The surface this nanobody covers on its target, an ArsR-family DNA-binding transcriptional regulator from Halobacterium, is built from helices, a loop and a piece of strand. It mixes charged side chains with small nonpolar patches. Every structure and binding outcome here is computed, not measured.

Target sequence: MGDGDDALDRALDALGDRYRRRLLARLHDAAPSVGVRVTDVDSDDVPPNVHHVHLPKLEQHGYVETTYDSQLAYRGDDFGEVAAVMRVLESNASEFPGDWP

Starting nanobody: QVQLQESGGGLVQAGGSLRLSCAASGTSVSSNVTGWYRQAPGKERELVASIGRFGLTDYADSVKGRFTISRDNAKNTVYLQMNSLKPEDTAVYYCAVYRYSDDGGSVEYEYWGQGTQVTVSS

Computed backbone of the complex, before any changes:
Amino acid sequence: MGDGDDALDRALDALGDRYRRRLLARLHDAAPSVGVRVTDVDSDDVPPNVHHVHLPKLEQHGYVETTYDSQLAYRGDDFGEVAAVMRVLESNASEFPGDWP
Amino acid sequence: QVQLQESGGGLVQAGGSLRLSCAASGTSVSSNVTGWYRQAPGKERELVASIGRFGLTDYADSVKGRFTISRDNAKNTVYLQMNSLKPEDTAVYYCAVYRYSDDGGSVEYEYWGQGTQVTVSS
Repeated sequence: MGDGDDALDRALDALGDRYRRRLLARLHDAAPSVGVRVTDVDSDDVPPNVHHVHLPKLEQHGYVETTYDSQLAYRGDDFGEVAAVMRVLESNASEFPGDWP
Repeated sequence: QVQLQESGGGLVQAGGSLRLSCAASGTSVSSNVTGWYRQAPGKERELVASIGRFGLTDYADSVKGRFTISRDNAKNTVYLQMNSLKPEDTAVYYCAVYRYSDDGGSVEYEYWGQGTQVTVSS
């Protein structure tokens, strides 16, 4: 298992889950000053582990900040790191074996 | 120069359907957020539906389940399928494209179409 401190490792770790990819994609599309409701990420049911697995992981990588009530998410200071990887993946999305994002 | 051409508006009876089109030139719909907005007389313009750079969609609560936004990258066109129309959907509908910088904080650009009238009779 590799160390999670590498920038590429952090970004790929963040992108390894459908909920996290879609939250990050919605943050990419939103005005940075406008929050994304953490339960309104997809038309599917919200995963039960959003608040104690997904958001903490994104927060620890610096990609997301949440309000104190954990209902809204904003871009974190390091959001640009994962955004760059997302743009590369988006450019090749038709070649993926599954859904993107 | 960026140009957006809306079409597909008109008069329709309540319960009917319309499909709006927004054909873009000078920019790619796949590189931007594209949104449909509407403005009724005496009211503020409101977002109806949007489709993001990564293909994710968002809808106003008042239209969820009745309207569907979609994108055809080959035709550089975004569509709004409007079903089960109600008189309260009557408005001028505008297409807009915009994008925020990856560094966060500023709109890179924002362009609007001329609007198309949708009138839903009771």

Residues are numbered sequentially along each chain, not by an antibody scheme. Initially, the binder's CDR2 lies against the helical target residues Ala25, Arg26, His28, Asp29, Met86 and Glu90. CDR3 reaches the target's Ala30–Pro32 loop, Arg75 on the strand and Arg87 on a helix. Each candidate carries substitutions in the binder and is compared with the reference, the best design so far.

## Candidate 1

The substitution p.Gly104Ser alters a CDR3 glycine that grazes target Pro32 and Arg75. Following it, the complex is predicted to be more stable.

Ser104 makes no lasting contact, but binder Tyr100 gains packing on target Asp29. Serine is less flexible than glycine and may help shape the loop. This candidate becomes the reference.

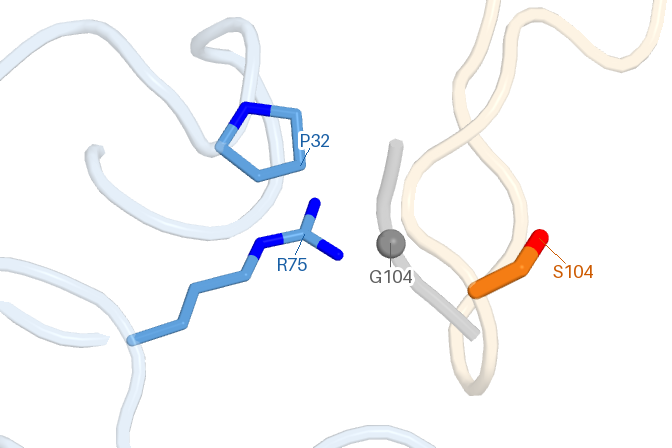
The p.Gly104Ser site near target Pro32 and Arg75, with the old side chain gray, the new one orange and target residues blue. Throughout, dashed lines are the polar contacts of just the one model drawn; the description keeps to bonds found in a majority of the models.

## Candidate 2

In CDR2, p.Leu56His replaces a leucine resting on target Arg22, Arg26 and Pro101. The computed expectation is that it greatly weakens binding.

No reliable binding pose emerges. A polar ring probably suits proline and the nonpolar stems of the arginines less well than leucine does. Leu56 stays.

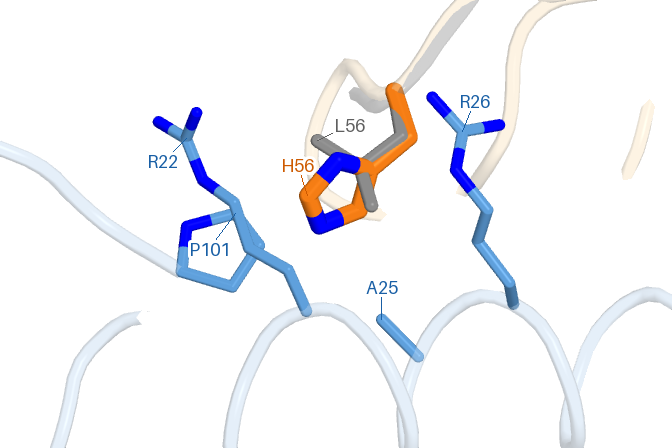
The p.Leu56His variant laid onto the reference pose, near target Arg22, Arg26 and Pro101.

## Candidate 3

At the same site, p.Leu56Ile exchanges the leucine for its isomer. This variant is predicted to lose affinity.

Ile56 keeps leucine's partners and adds target Ala25, while binder Asp102 gains packing on target Arg87, so contacts do not explain the loss. Branching next to the backbone may fit poorly here. Leu56 again stays.

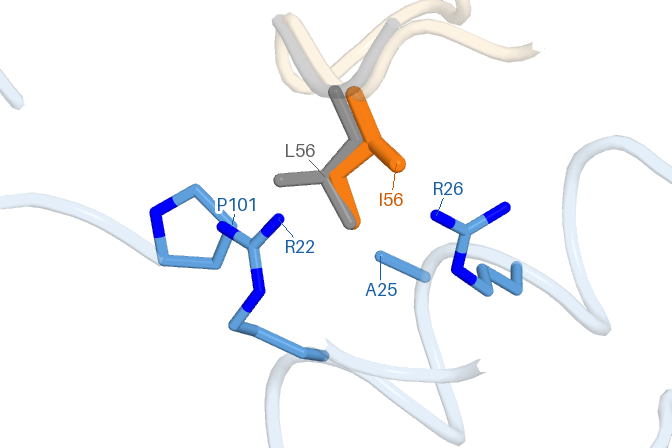
The p.Leu56Ile site with target Arg22, Ala25, Arg26 and Pro101.

## Candidate 4

With p.Gly105Leu, another CDR3 glycine that brushes target Pro32 and Arg75 acquires a side chain. The complex is expected to form less readily.

Leu105 settles on target Pro32, but binder Tyr100 loses target Asp29. The bulk may disturb the loop, and Gly105 is kept.

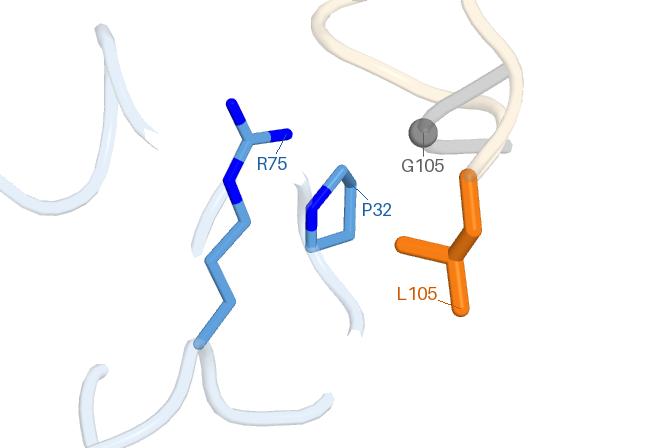
The p.Gly105Leu site with target Pro32 and Arg75.

## Candidate 5

This candidate pairs p.Phe54Leu with p.Tyr100Trp. Phe54 in CDR2 lies against target Ala25, His28, Met86, Arg87, Glu90 and Pro101, while Tyr100 in CDR3 covers target Asp29 through Pro32. Predicted affinity is far lower than the reference's.

Leu54 gains a backbone hydrogen bond to target Trp100 but loses Glu90 and Pro101. The binder's new Trp100 bonds to the backbone of target Asp29 but leaves Pro32, and binder Thr57 loses its hydrogen bond to target Arg26. Reduced packing may outweigh the new bonds. Neither substitution is kept.

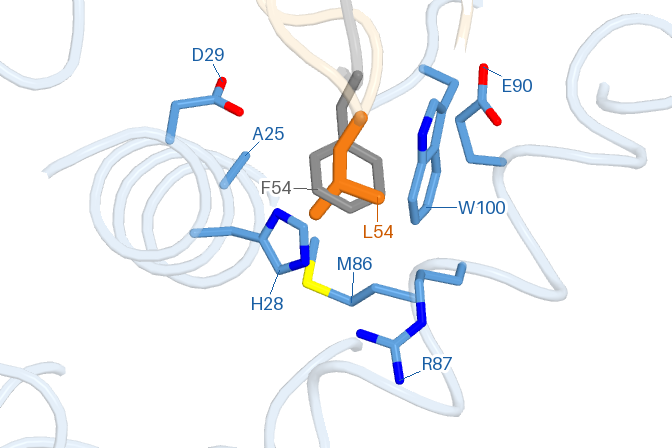
The p.Phe54Leu site with target Ala25, His28, Met86 and Trp100.

## Candidate 6

Here p.Val33Tyr enlarges a CDR1 residue touching target Asp29, and p.Asp102Tyr replaces the CDR3 salt-bridge partner of target Arg87. The model has this variant binding much more loosely.

It finds no dependable pose. The lost charge pair, crowding by the rings, or both could be responsible. The reference stands.

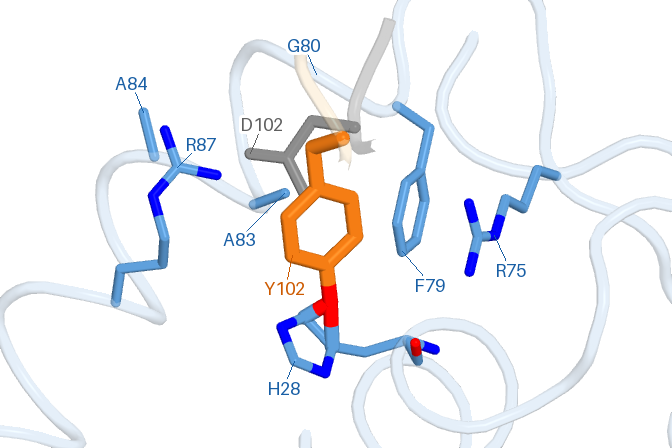
The p.Asp102Tyr site with target His28, Arg75 and Arg87.

## Candidate 7

The substitution p.Phe54Tyr adds a hydroxyl to the ring beside target His28 and Met86, while p.Asp103Tyr changes a CDR3 residue with no stable contact. Following both, the modelled complex is more stable.

Tyr54 hydrogen-bonds to target His28 and adds packing on Asp29 and Trp100. Tyr103 reaches target Met1 and Gly80. Binder Arg53 leaves the like-charged target Arg87 and forms a salt bridge with Asp29. Better packing and charge pairing may both help, though neither substitution can be credited alone. This is the new reference.

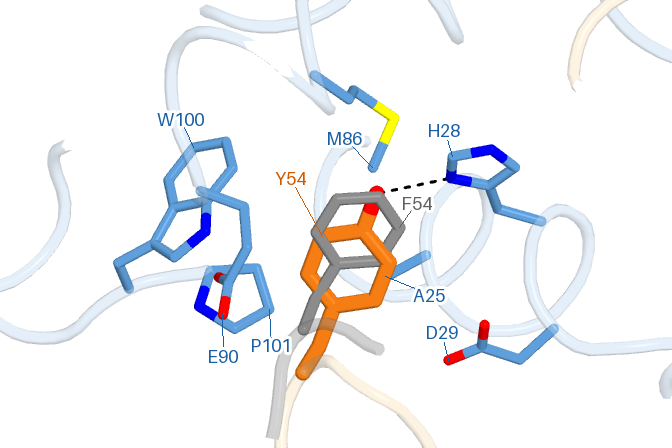
The p.Phe54Tyr site with target His28, Asp29, Met86 and Trp100.

## Candidate 8

This candidate combines p.Arg53Lys, p.Ser101Asp and p.Asp102Tyr. Arg53 in CDR2 contacts target His28 and Asp29. In CDR3, Ser101 and Asp102 make backbone hydrogen bonds to target Arg75, and Asp102 also engages His28, Ala83 and Arg87. The prediction is that binding weakens sharply.

No convincing pose remains, plausibly because so much of one polar network changes at once. All three are discarded.

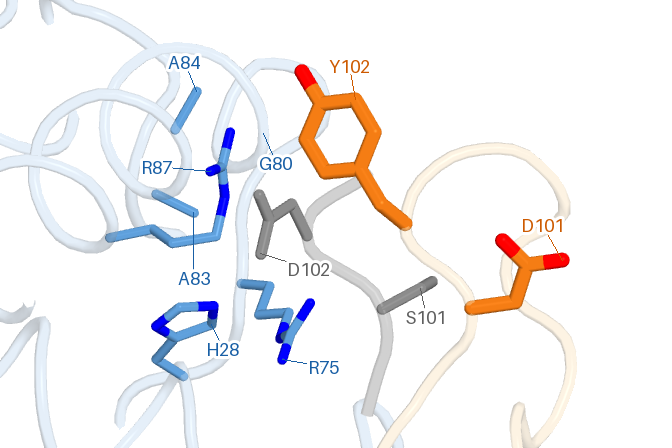
The p.Asp102Tyr and p.Ser101Asp sites laid onto the reference pose, near target His28, Arg75 and Arg87.

## Candidate 9

On its own, p.Tyr103Gln removes the ring lying on target Met1 and Gly80. This variant is expected to keep roughly the reference's affinity.

Gln103 only skims target Arg75 and Gly80, while binder Leu56 regains target Pro101. The ring's contacts therefore seem dispensable. Without a gain, Tyr103 stays.

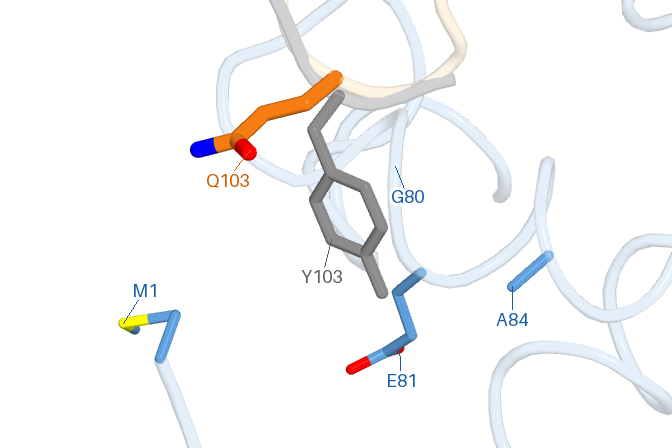
The p.Tyr103Gln site with target Met1, Gly80, Glu81 and Ala84.

## Candidate 10

Together, p.Tyr54Gly, p.Tyr100Gly and p.Tyr103Ile remove the rings on target His28 and Met86, on Asp29 through Ala31, and on Met1 and Gly80, respectively. The complex is predicted to form far less readily.

The binder has no reliable placement. Glycine cannot fill the space a ring leaves, so much of the packing presumably disappears. Nothing carries forward.

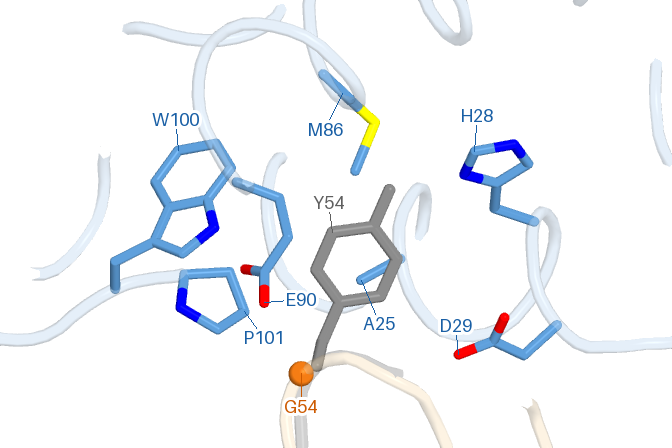
The p.Tyr54Gly site laid onto the reference pose, near target His28, Met86 and Trp100.

## Candidate 11

Next come p.Tyr54Trp beside target His28 and Met86, p.Tyr103Leu at the contact with Met1 and Gly80, and p.Gly105Ala at the fringe of Pro32 and Arg75. Computed affinity is much lower.

No pose is trustworthy. Tryptophan may be too large for its site, or alanine may restrict CDR3. The reference is unchanged.

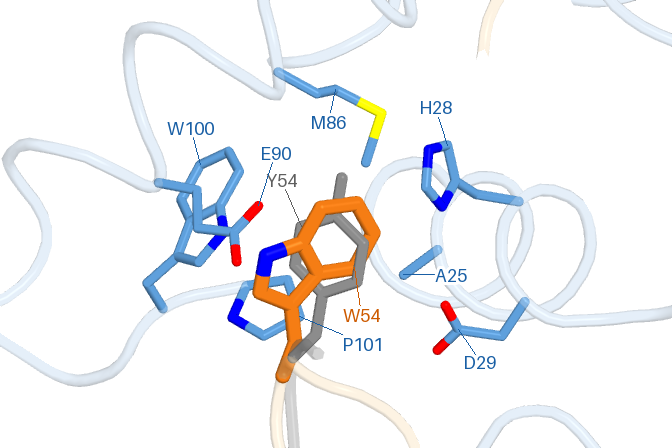
The p.Tyr54Trp site with target Ala25, His28, Met86 and Glu90.

## Candidate 12

Here p.Arg53Lys alters the salt-bridge partner of target Asp29, and p.Tyr100Met replaces the ring on Asp29 through Ala31. The pair is predicted to bind far more loosely.

A settled pose is lacking. Lysine keeps the charge and methionine is hydrophobic, so the flat shapes and hydrogen-bonding groups of the originals may matter. Both originals stay.

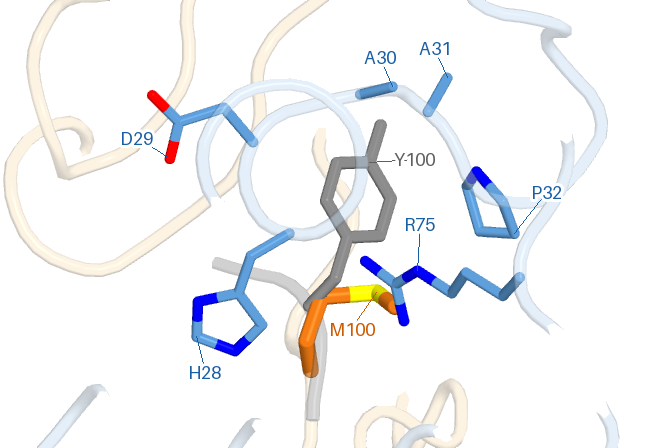
The p.Tyr100Met site with target Asp29, Ala30, Ala31 and Pro32.

## Candidate 13

This candidate carries p.Tyr54Arg, p.Tyr103Trp and p.Gly105Lys. The old residues respectively cover target His28 and Met86, touch Met1 and Gly80, and graze Pro32 and Arg75. Following these substitutions, the modelled complex is much less stable.

The binder shifts. Arg54 forms a salt bridge with target Glu90, and binder Asp58 one with target Arg26, but the tyrosine's broad packing is gone. Trp103 holds no contact, and Lys105 sits loosely near the like-charged target Arg87. The new charge pairs apparently cannot compensate, and the reference holds.

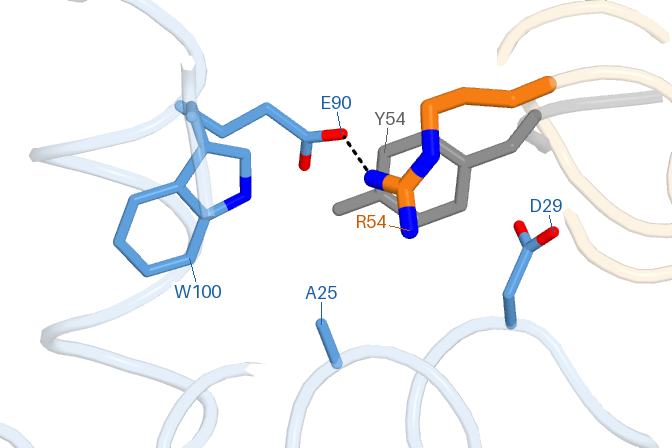
The p.Tyr54Arg site, with the old binder laid onto the new pose, near target Asp29 and Glu90.

## Candidate 14

In CDR3, p.Tyr100Ala trims the ring on target Asp29 through Ala31, and p.Ser101Gln replaces a residue with a backbone hydrogen bond to Arg75. The expectation is that they weaken binding.

Neither new residue maintains contact with the target, which probably explains the loss. Both are dropped.

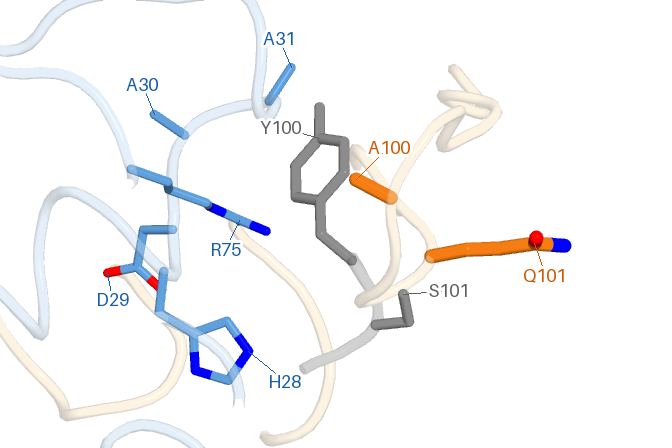
The p.Tyr100Ala and p.Ser101Gln sites with target Asp29, Ala30, Ala31 and Arg75.

## Candidate 15

The substitutions p.Tyr54Leu and p.Tyr103Asn replace the rings on target His28 and Met86 and on Met1 and Gly80. This variant is predicted to lose a great deal of affinity.

It yields no credible pose. Since position 103 tolerates glutamine, a similar amide, Leu54 is the likelier cause, though it is not tested alone. Both tyrosines stay.

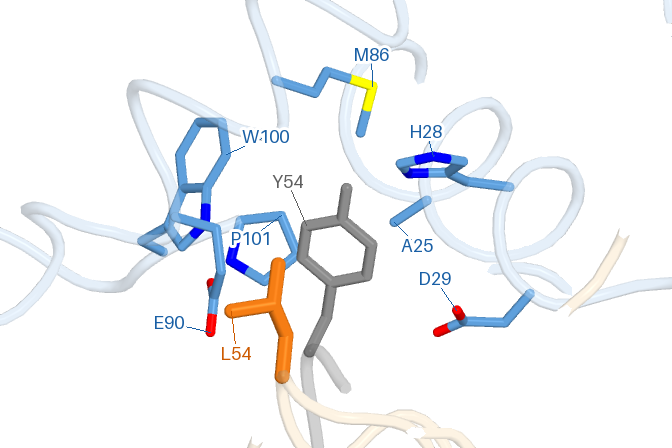
The p.Tyr54Leu site laid onto the reference pose, near target His28, Met86 and Glu90.

## Candidate 16

Here p.Val33Ile enlarges the residue on target Asp29, p.Tyr54Phe removes the hydroxyl from the ring bonded to His28, and p.Tyr103Asp replaces the ring on Met1 and Gly80. The complex is expected to form less readily.

Ile33 still touches target Asp29, but Phe54 loses it and Asp103 contacts nothing steadily. Binder Arg53 loses its salt bridge, and binder Asp102 its hydrogen bond to target His28. Largely undoing candidate 7 probably accounts for the decline. The reference stands.

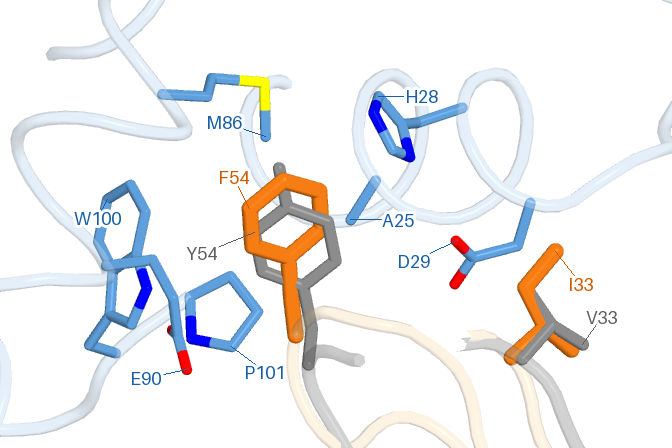
The p.Tyr54Phe and p.Val33Ile sites with target His28, Asp29 and Met86.

## Candidate 17

This candidate joins p.Tyr54Leu, p.Thr57Asp and p.Tyr100Met. Thr57 in CDR2 makes a backbone hydrogen bond to target Arg26, and the tyrosines cover target His28, Met86 and Asp29 through Ala31. Predicted affinity is far lower.

No firm pose is found. Losing both rings is a plausible cause, leaving the effect of Asp57 unknown. None is kept.

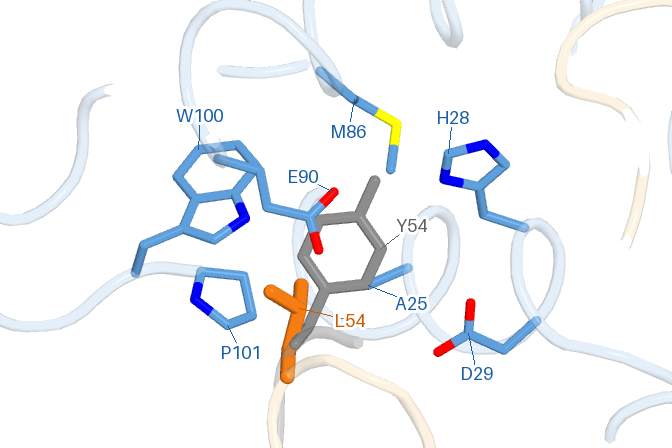
The p.Tyr54Leu site with target Ala25, His28, Asp29 and Met86.

## Candidate 18

Now p.Tyr54Phe accompanies p.Asp58Asn and p.Val107Leu. Tyr54 hydrogen-bonds to target His28, Asp58 in CDR2 brushes target Arg26, and Val107 in CDR3 has no lasting contact. The model has this variant binding more tightly.

The pose shifts. Phe54 retains broad packing, adds target Arg87 and makes a backbone hydrogen bond to Asp29. Leu107 reaches target Pro32, while Asn58 remains peripheral. Binder Arg53 switches its salt bridge from target Asp29 to Glu90, despite nearing Arg87. Leucine's longer reach and the reseated CDR2 may both contribute. All three substitutions enter the reference.

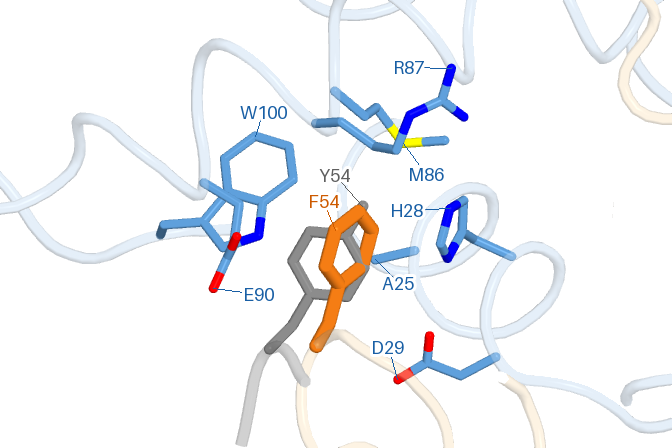
The p.Tyr54Phe site with target His28, Asp29, Met86, Arg87 and Glu90.

## Candidate 19

Here p.Phe54Tyr restores the hydroxyl beside target His28, while p.Tyr98Trp and p.Leu107Gly change two CDR3 residues resting on target Pro32. Following them, the complex is predicted to be much less stable.

No reliable pose emerges. Tyr54 is accommodated in earlier candidates, so disrupted packing on target Pro32 is the likelier explanation, though the shifted pose may also disfavor tyrosine. All three are discarded.

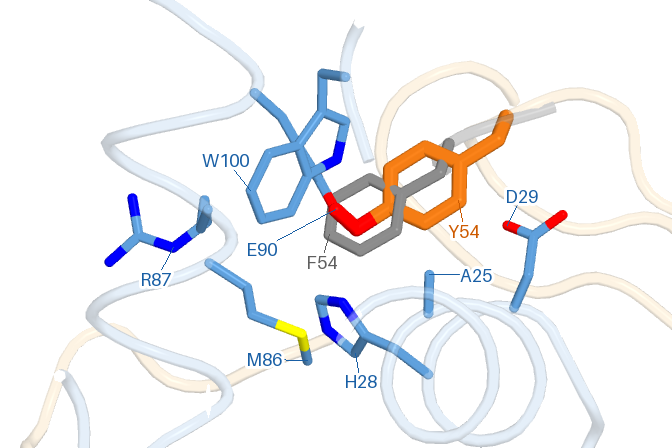
The p.Phe54Tyr site with target His28, Asp29, Met86 and Arg87.

## The resulting design

Candidate 18 is the overall best, with a confidently modelled interface and predicted binding far better than the starting nanobody's. It carries p.Asp58Asn, p.Asp103Tyr, p.Gly104Ser and p.Val107Leu, with position 54 back at phenylalanine.

Final sequence: QVQLQESGGGLVQAGGSLRLSCAASGTSVSSNVTGWYRQAPGKERELVASIGRFGLTNYADSVKGRFTISRDNAKNTVYLQMNSLKPEDTAVYYCAVYRYSDYSGSLEYEYWGQGTQVTVSS

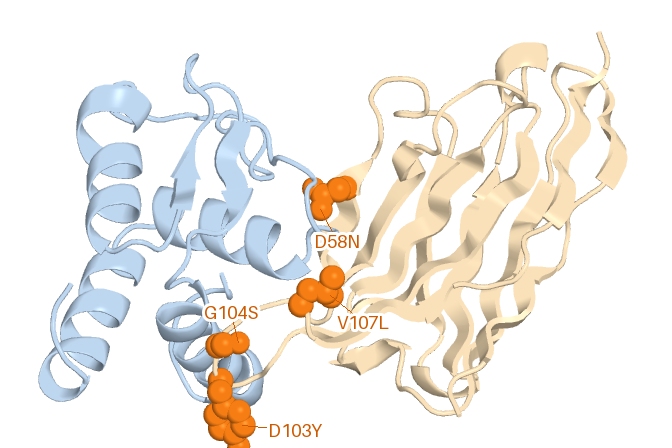
The whole final complex, with the target pale blue, the binder pale orange and side chains differing from the start as orange spheres.

## What this target wants

Against the target's helices, the predictions favor phenylalanine or tyrosine at binder position 54, covering target Ala25, His28, Met86 and Glu90. They favor leucine at 56 beside target Arg26, with the CDR2 backbone hydrogen-bonding to Arg26 and Asp29. The best models keep binder Arg53 paired with a target acid and binder Asp102 paired with target Arg87.

At the target's loop, they favor binder Tyr100 beside Ala30, with binder Tyr98 and Leu107 on Pro32. They also favor small CDR3 residues, Ser104 and Gly105, whose backbones bond to target Gly80 and Arg75 in the final pose. Binder position 103 seems less demanding, accepting tyrosine or glutamine.

The predictions argue against histidine or isoleucine at 56 and leucine at 105, each tested alone. Less directly, because these substitutions come in combinations, they discourage replacing binder Arg53, Tyr100 or Asp102, or putting leucine, glycine, tryptophan or arginine at 54.